The target is bacterial 5-oxoprolinase subunit A: MNDVASPSRTIDLNADLGEGVGDDAAMLALVTSANIACGFHAGTPTLLHRTCRNAVEADVRIGAQVSYPDLPGFGRRFMDVTHDDLVADVLYQVGALRALAESVGGTVEYVKPHGALYNTIVHHTAQARAVVDAVAAAGLPLMCLPGSEAQRLARDAGLPVILEAFADRGYTPQGTLVPRSEPGALLTDPSRVAERVVRLAQSGQIVAVDGTVLDVAADSVCLHGDTPGAVEHARHVRAALAGADVVVRAR

The starting design is a 93-residue minibinder: MLVLSIIPKDDGTAILALFDEDGELYPFKGDLKDPETKKQLDKVRKKYLKMTPEEGEEAMDLYNFNFSKIKKKLKKESSEELYKKFKKKVDEL

This is the structural model for those sequences.
């Protein structure tokens, strides 16, 4: 659709929930999509069931936050899994969360890989293919990073994607995320986080740590950081988007 | 920090890359089905799996950040030179 009939810009806001950390209720009041853990990196069935219910009651879109099977590592460590095991692991997690969501009147509407798996499918073609195959078999769109192998393979397979950017992470001039060990990796000032998101929503642009202006196609912006900072960042972002006439809704 | 990156190829080989705490990369193209490759991977995995979640996250950040350096080294050096460097680094674990 051309923009002639829609003068306002739209952007989705997403956050990781059901992980047993942070303030899920506060975040549900501020985001439009919830990446709910599926038990492989975090979350117990009771917690995930309640998280799904709360997301439905808040009218927040539910995504399956699938992971490597790594509870001790919170899914943040690379695992050299086979194609077939990864396909099955993704489908199992989607199915588990889907059952919980449906029992409370909701549905799972997308998949977003967690942690190391999310980062692995940026360049790891074989695992990206496994994730795309599994998500296609589940009949859901895949949330992924622009320019990733996951995006390329999803496009080639005709799988819808939700392109994601990060509100609180520094970007390199090459469009990658600054490693957490490096200066500029995190934006901690809520005003700068909000400015980042508004500019992205209005113009499709992110300013890298060296001042380079990047063109970034994003449908959704992830809000995270430590627990107190995440809610504060989300509040500033919502206020700034409202002031800029940007509609916040699931895309 | 010791970073293991595995980039499998469609032909049954993979790029294995170690990124050490001095910023040096030790890339190697290996056959994932070769018992020697699996043995070297198992040594690194045992150390890698003792990482905290934060260390694992940093390793993935460095992998994605340095991916182009891995490709550049693979084009510049022979497979034999890369294998020797990689194996020597793994044997030091």
């Amino acid at each position: 659709m051309n923009d002639v009939a829609s003068p306002s810009r739209t952007i989705d806001l997403n956050a990781d929930l059901g992980e047993g950390v942070g303030d899920d209720a506060a975040m549900l009041a501020l985001v439009t999509s919830a990446n709910i853990a599926c038990g492989f990196h975090a979350g117990t069935p009771t917690l995930l069931h309640r998280t799904c219910r709360n997301a439905v009651e808040a009218d927040v879109r539910i995504g399956a936050q699938v992971s490597y099977p790594d509870l001790p590592g919170f899914g943040r460590r690379f695992m050299d899994v086979t194609h077939d095991d990864l396909v099955a692991d993704v489908l199992y997690q989607v199915g588990a969360l889907r059952a919980l969501a449906e029992s409370v009147g909701g549905t799972v509407e997308y998949v977003k890989p967690h942690g190391a798996l999310y980062n692995t499918i940026v360049h790891h073609t074989a695992q990206a293919r496994a994730v795309v195959d599994a998500v296609a078999a589940a009949g859901l769109p895949l949330m992924c990073l622009p320019g990733s192998e996951a995006q390329r393979l999803a496009r080639d397979a005709g799988l819808p994607v939700i392109l994601e950017a990060f509100a609180d992470r520094g970007y390199t001039p090459q469009g990658t995320l600054v490693p957490r060990s490096e200066p500029g990796a995190l934006l901690t000032d809520p005003s700068r986080v909000a400015e980042r998101v508004v500019r992205l929503a209005q113009s499709g642009q992110i300013v890298a740590v060296d001042g380079t202006v990047l063109d970034v196609a994003a449908d959704s912006v992830c809000l995270h950081g430590d627990t107190p900072g995440a809610v504060e960042h989300a509040r500033h972002v919502r206020a700034a988007l409202a002031g800029a006439d940007v509609v916040v809704r699931a895309r | 920090m010791l970073v293991l990156s595995i980039i499998p190829k469609d032909d049954g080989t993979a790029i294995l890359a170690l990124f050490d705490e001095d910023g040096e990369l030790y890339p190697f193209k290996g056959d994932l089905k070769d018992p020697e490759t699996k043995k070297q991977l198992d040594k690194v995995r045992k150390k890698y799996l003792k990482m905290t979640p934060e260390e694992g996250e940093e390793a993935m950040d460095l992998y994605n950040f340095n991916f182009s350096k891995i490709k550049k080294k693979l084009k510049k050096e022979s497979s034999e030179e890369l294998y020797k460097k990689f194996k020597k680094k793994v044997d030091e674990l």

The binder's second helix lies across target Arg76, the helix bearing target Asn119 and His123, and a loop bearing target Pro179 and Arg180. Its first helix meets target Arg77, Phe78 and Asp80, while its first strand and the following loop reach target His124 and Ala126. All structures and binding outcomes here are computed, and none comes from an assay. Each round mutates the parent, the best design up to that point.

The first round changes binder Phe67, which rests against target His123, to Tyr. Predicted binding is stronger, and Tyr67 is kept. The ring still lies on His123 and gains no hydrogen bond to the target, so the contacts leave the improvement unexplained.

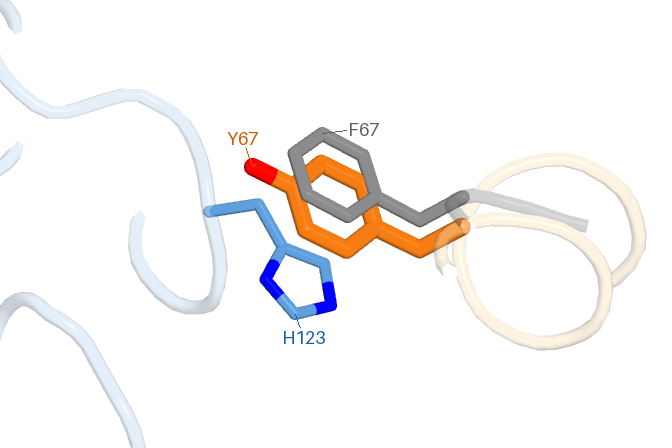
Phe67 to Tyr beside target His123, with the old side chain gray, the new one orange and the target blue. These views use one predicted model apiece and draw its polar contacts as dashes; some don't hold up in repeat predictions, and the text doesn't count them.

Round two changes Lys9, a binder loop residue with no lasting target contact, to Pro. This is predicted to stabilize the complex, and it joins the parent. Pro9 settles against target Ala126. Proline restricts the backbone, so it may also hold the loop in a shape that suits the target.

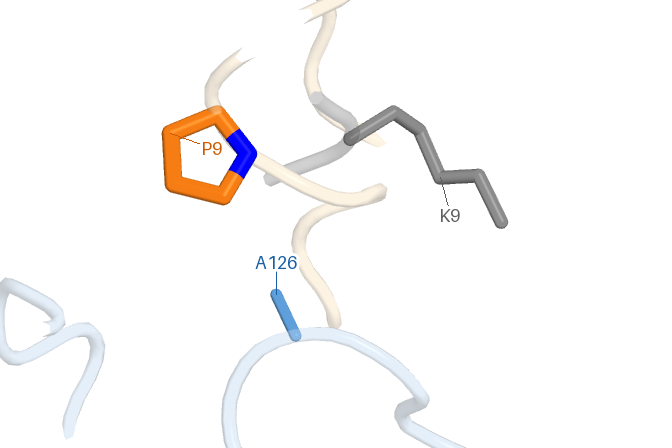
Lys9 to Pro near target Ala126, with the old binder overlaid on the new pose.

Round three takes the same position from Pro9 to Gln, replacing the ring that touches target Ala126. The predicted effect is negative, so Pro9 stays. Gln9 finds no steady partner, much like the original lysine, which suggests that a flexible polar side chain offers little here.

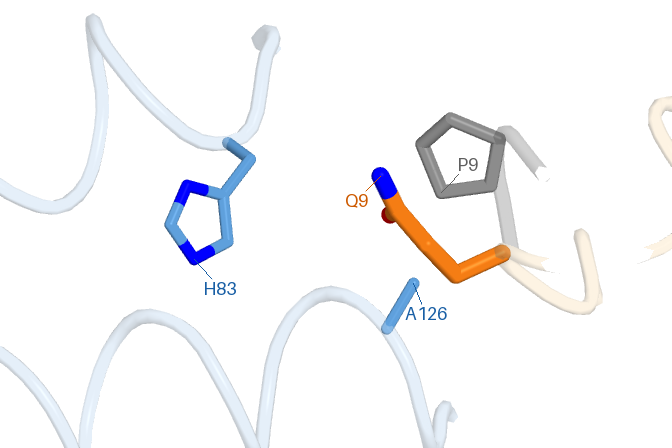
Pro9 to Gln, shown with target His83 and Ala126.

Round four pairs binder Pro8 to Arg with Leu16 to Ile. Pro8 lies against target Thr125 and Ala126, while Leu16, on the second strand, has no regular contact with the target. Predicted binding strengthens, and both mutations are carried forward. Arg8 forms a salt bridge with target Asp80, leans on His124 and makes a backbone hydrogen bond with Ala126. Nearby, binder Asp10 gains a salt bridge to target Arg129. Ile16 remains out of contact, so position 8 is the likelier contributor, though the two are not tested separately.

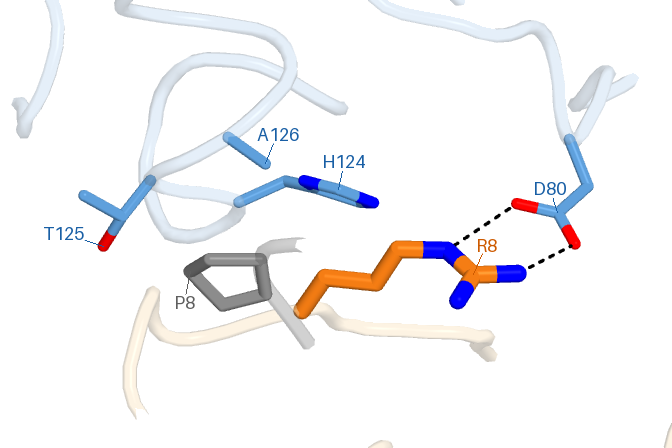
Pro8 to Arg among target Asp80, His124, Thr125 and Ala126.

In round five the mutation is Tyr48 to Trp, where the binder's first helix meets the ring of target Phe78. It is predicted to destabilize the complex and is dropped. Trp48 still touches Phe78 and even adds a hydrogen bond to its backbone. The contacts do not account for the loss, although the larger ring may fit less comfortably.

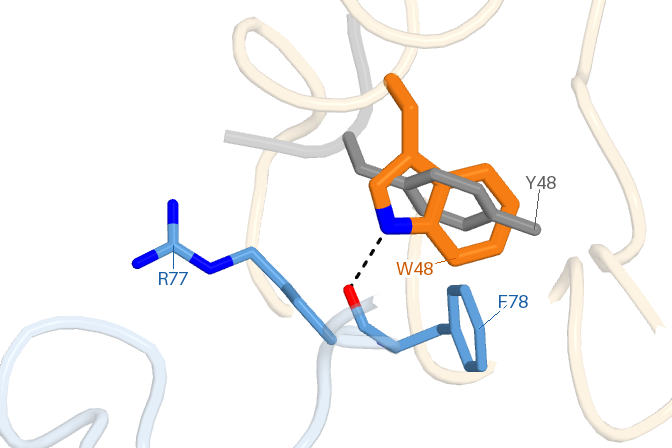
Tyr48 to Trp next to target Arg77 and Phe78.

Round six changes Glu57 to Val in the binder's second helix. The glutamate lies against target Arg76 and Arg180, forms salt bridges with them and shares a backbone hydrogen bond with Arg76. Predicted binding is much weaker, and the parent stands. The variant cannot be placed on the target with confidence, so its contacts are unknown. A short, uncharged valine presumably cannot replace an acid between arginines, and its branching is also unfavorable in a helix.

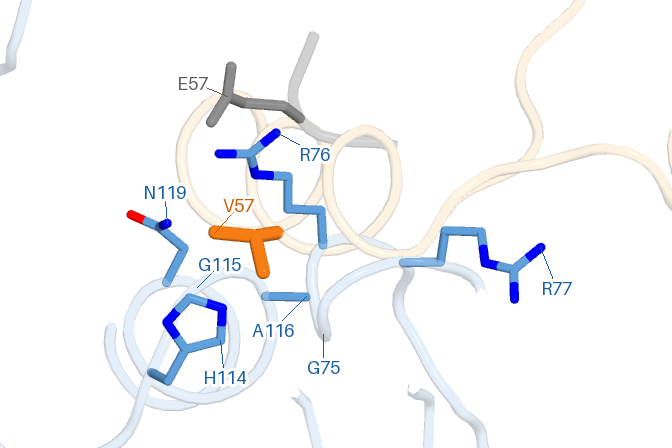
Val57 overlaid on the parent's pose, showing Glu57 to Val near target Arg76, Arg77, Ala116 and Asn119.

Round seven combines Met60 to Phe, Leu62 to Ile, Tyr63 to Arg and Tyr67 to Gln. In the parent, Met60 nestles against target Ala116, Asn119 and Thr120, Leu62 touches target Pro179, and both tyrosines rest on target His123. The predicted effect is strongly negative, and the set is discarded. No reliable pose emerges. Removing the aromatic cover from His123 or crowding the methionine's site could be responsible, but no single mutation can be blamed.

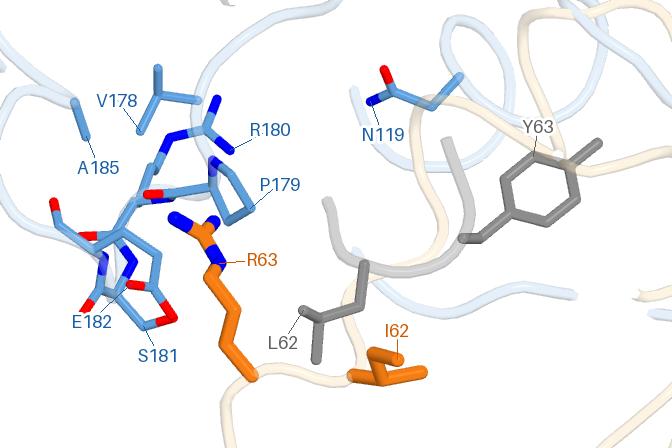
Tyr63 to Arg and Leu62 to Ile, overlaid on the parent's pose near target Asn119, Pro179 and Arg180.

Round eight changes binder Asn64, which only grazes target Asn119, Val122, His123 and Thr176, to Tyr. This is predicted to destabilize the complex greatly, and Asn64 remains. Tyr64 reaches target Val122 and Leu145, but binder Pro53, far along the same helix, loses touch with target Arg76. The ring may be too bulky, shifting the helix as it finds room.

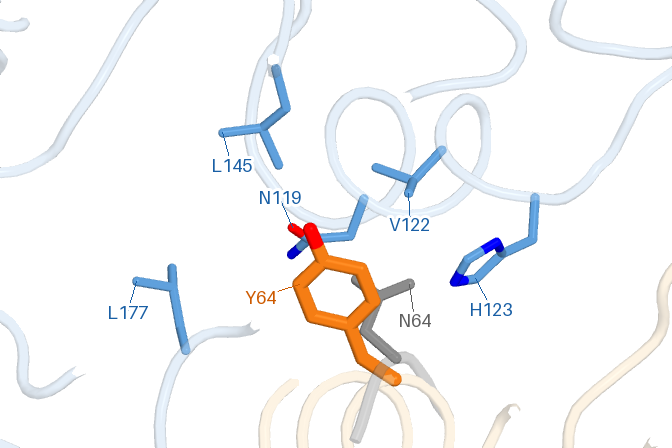
Asn64 to Tyr with target Asn119, Val122, His123, Leu145 and Leu177.

Round nine brings binder Gly56 to Trp together with Asp61 to Phe. Gly56 just brushes target Arg76 and Arg77. Asp61 sits against target Pro179 and Arg180, engaging the arginine through a salt bridge and a hydrogen bond to its backbone. Predicted binding is far weaker, and neither is kept. The binding pose is uncertain. Phenylalanine cannot make the acid's polar interactions, and tryptophan may not fit where glycine did, so either could be costly.

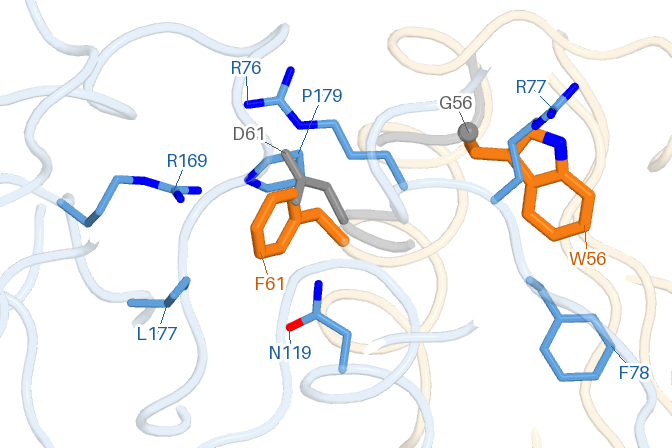
Asp61 to Phe and Gly56 to Trp near target Arg76, Arg77, Arg169 and Pro179.

Round ten changes Arg8 to Asn, at the binder residue linking target Asp80, His124 and Ala126. The predicted effect is negative, leaving Arg8 in the parent. Asn8 holds none of those contacts steadily, probably because it is too short to reach Asp80 while lying along His124.

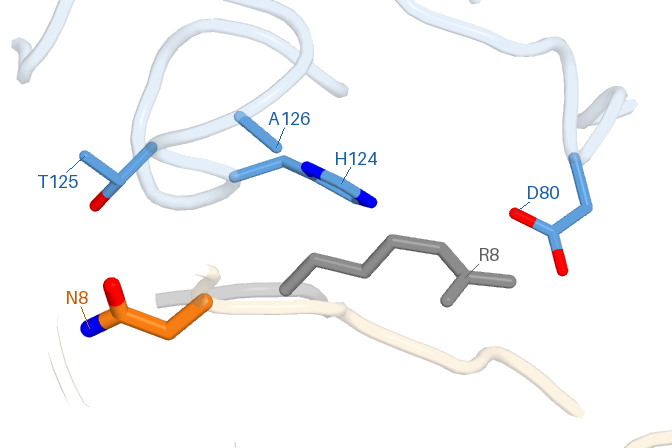
Arg8 to Asn with target Asp80, His124, Thr125 and Ala126.

Round eleven makes Tyr48 to Arg, Pro53 to Leu, Asn64 to Thr and Tyr67 to Asp. On the target, Tyr48 touches Phe78, Pro53 meets Gly73 and Arg76, Asn64 skims the area around Val122, and Tyr67 covers His123. The combination is predicted to destabilize the complex severely and is set aside. Its placement is too uncertain to read contacts from. Exchanging packed rings for charges is a plausible cause, particularly with a new arginine near the target's own, but the effects cannot be separated.

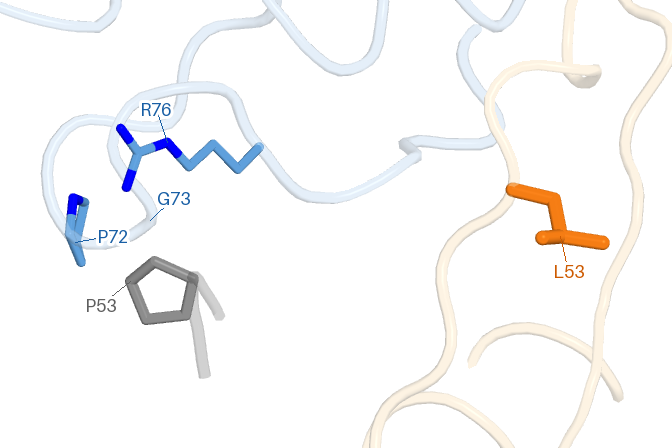
Pro53 to Leu, overlaid on the parent's pose beside target Pro72, Gly73 and Arg76.

Round twelve couples binder Met60 to Leu with Asn64 to Gln. Met60 contacts target Ala116, Asn119 and Thr120, and Asn64 is only loosely engaged beside it. Predicted binding is much weaker, so the parent is unchanged. Leu60 keeps Ala116 and Asn119 but loses Thr120, and Gln64 meets target Val122 and Thr176. Binder Glu57 also parts from target Arg180. Branched leucine may seat the helix less well than flexible methionine, though the glutamine could equally be at fault.

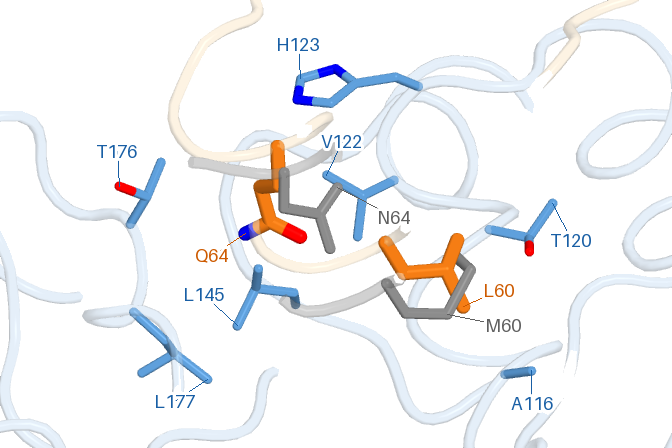
Met60 to Leu and Asn64 to Gln near target Ala116, Thr120, Val122 and Thr176.

Round thirteen combines binder Arg8 to Tyr, Asn64 to Leu, Phe65 to Tyr and Lys72 to Glu. Arg8 holds target Asp80, His124 and Ala126, Asn64 lightly touches the area around target Val122, Phe65 lies on target Thr172 and Pro179, and Lys72 has no steady contact. The predicted effect is positive, and all four enter the parent.

Tyr8 hydrogen-bonds to target Asp80, lies against His124 and Ala126, and pairs its backbone with Thr125 and Ala126. Leu64 fits against target Asn119 and Val122, Tyr65 keeps the phenylalanine's partners, and Glu72 stays out of contact. Binder Tyr63 gains a hydrogen bond to the backbone of target His123, while Glu57 gives up its salt bridge to target Arg180. Closer packing at 8 and 64 is a reasonable explanation, but the credit belongs to the set.

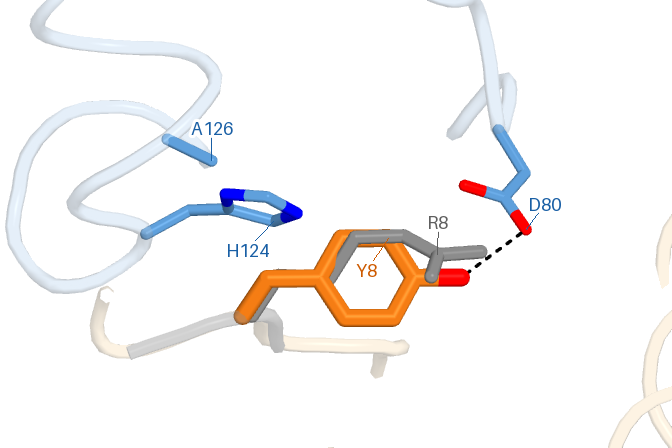
Arg8 to Tyr with target Asp80, His124 and Ala126.

Round fourteen pairs binder Pro9 to Lys with Tyr65 to Glu. Pro9 by now only brushes target Thr125, while Tyr65 covers target Thr172 and Pro179. Predicted binding weakens, and both are rejected. Lys9 hydrogen-bonds to target Thr125 and the backbone of His123, and Glu65 to target Thr176. However, Glu65 loses Thr172, and binder Leu62 slips off target Pro179. The new hydrogen bonds apparently do not repay the lost packing or the looser loop.

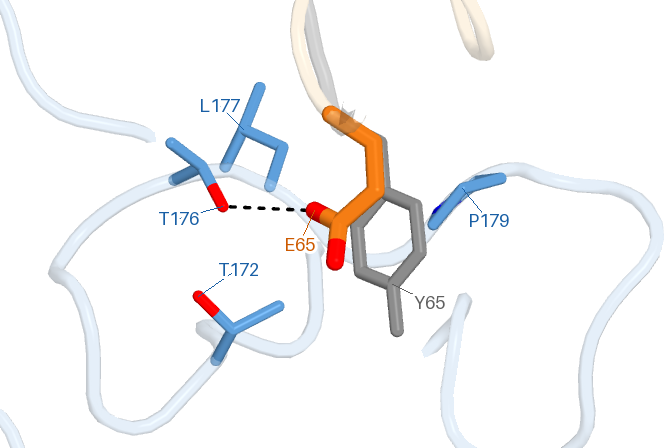
Tyr65 to Glu with target Thr172, Thr176, Leu177 and Pro179.

The best design comes from round thirteen, with a confidently modelled interface and far stronger predicted binding than the start: MLVLSIIYPDDGTAIIALFDEDGELYPFKGDLKDPETKKQLDKVRKKYLKMTPEEGEEAMDLYLYNYSKIKEKLKKESSEELYKKFKKKVDEL

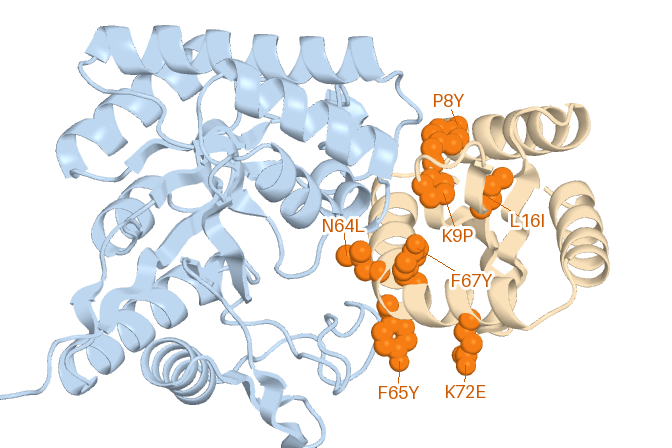
The final complex, with the target pale blue, the binder pale orange and side chains that differ from the start as orange spheres.

The predictions favor a second helix that offers acids to the target's arginines, with Glu57 at target Arg76 and Asp61 at target Arg180. Around them they favor close packing: Met60 on target Ala116 and Asn119, Leu64 at target Val122, tyrosines 63 and 67 on target His123, and Leu62 and an aromatic residue at 65 on target Pro179. In the binder's loop, they favor Pro9 and a long side chain at 8, Tyr or Arg, that can hydrogen-bond to target Asp80 while lying on His124. Binder Arg45 also pairs with that aspartate, and Tyr48 suits target Phe78 better than Trp does.

The predictions disfavor Val at 57, Tyr at 64, Asn at 8 and Gln at 9. Less certainly, because the mutations come in groups, they argue against replacing Met60 or Asp61, adding bulk at 56, or trading interface rings for charged or flexible polar side chains, even when new hydrogen bonds appear.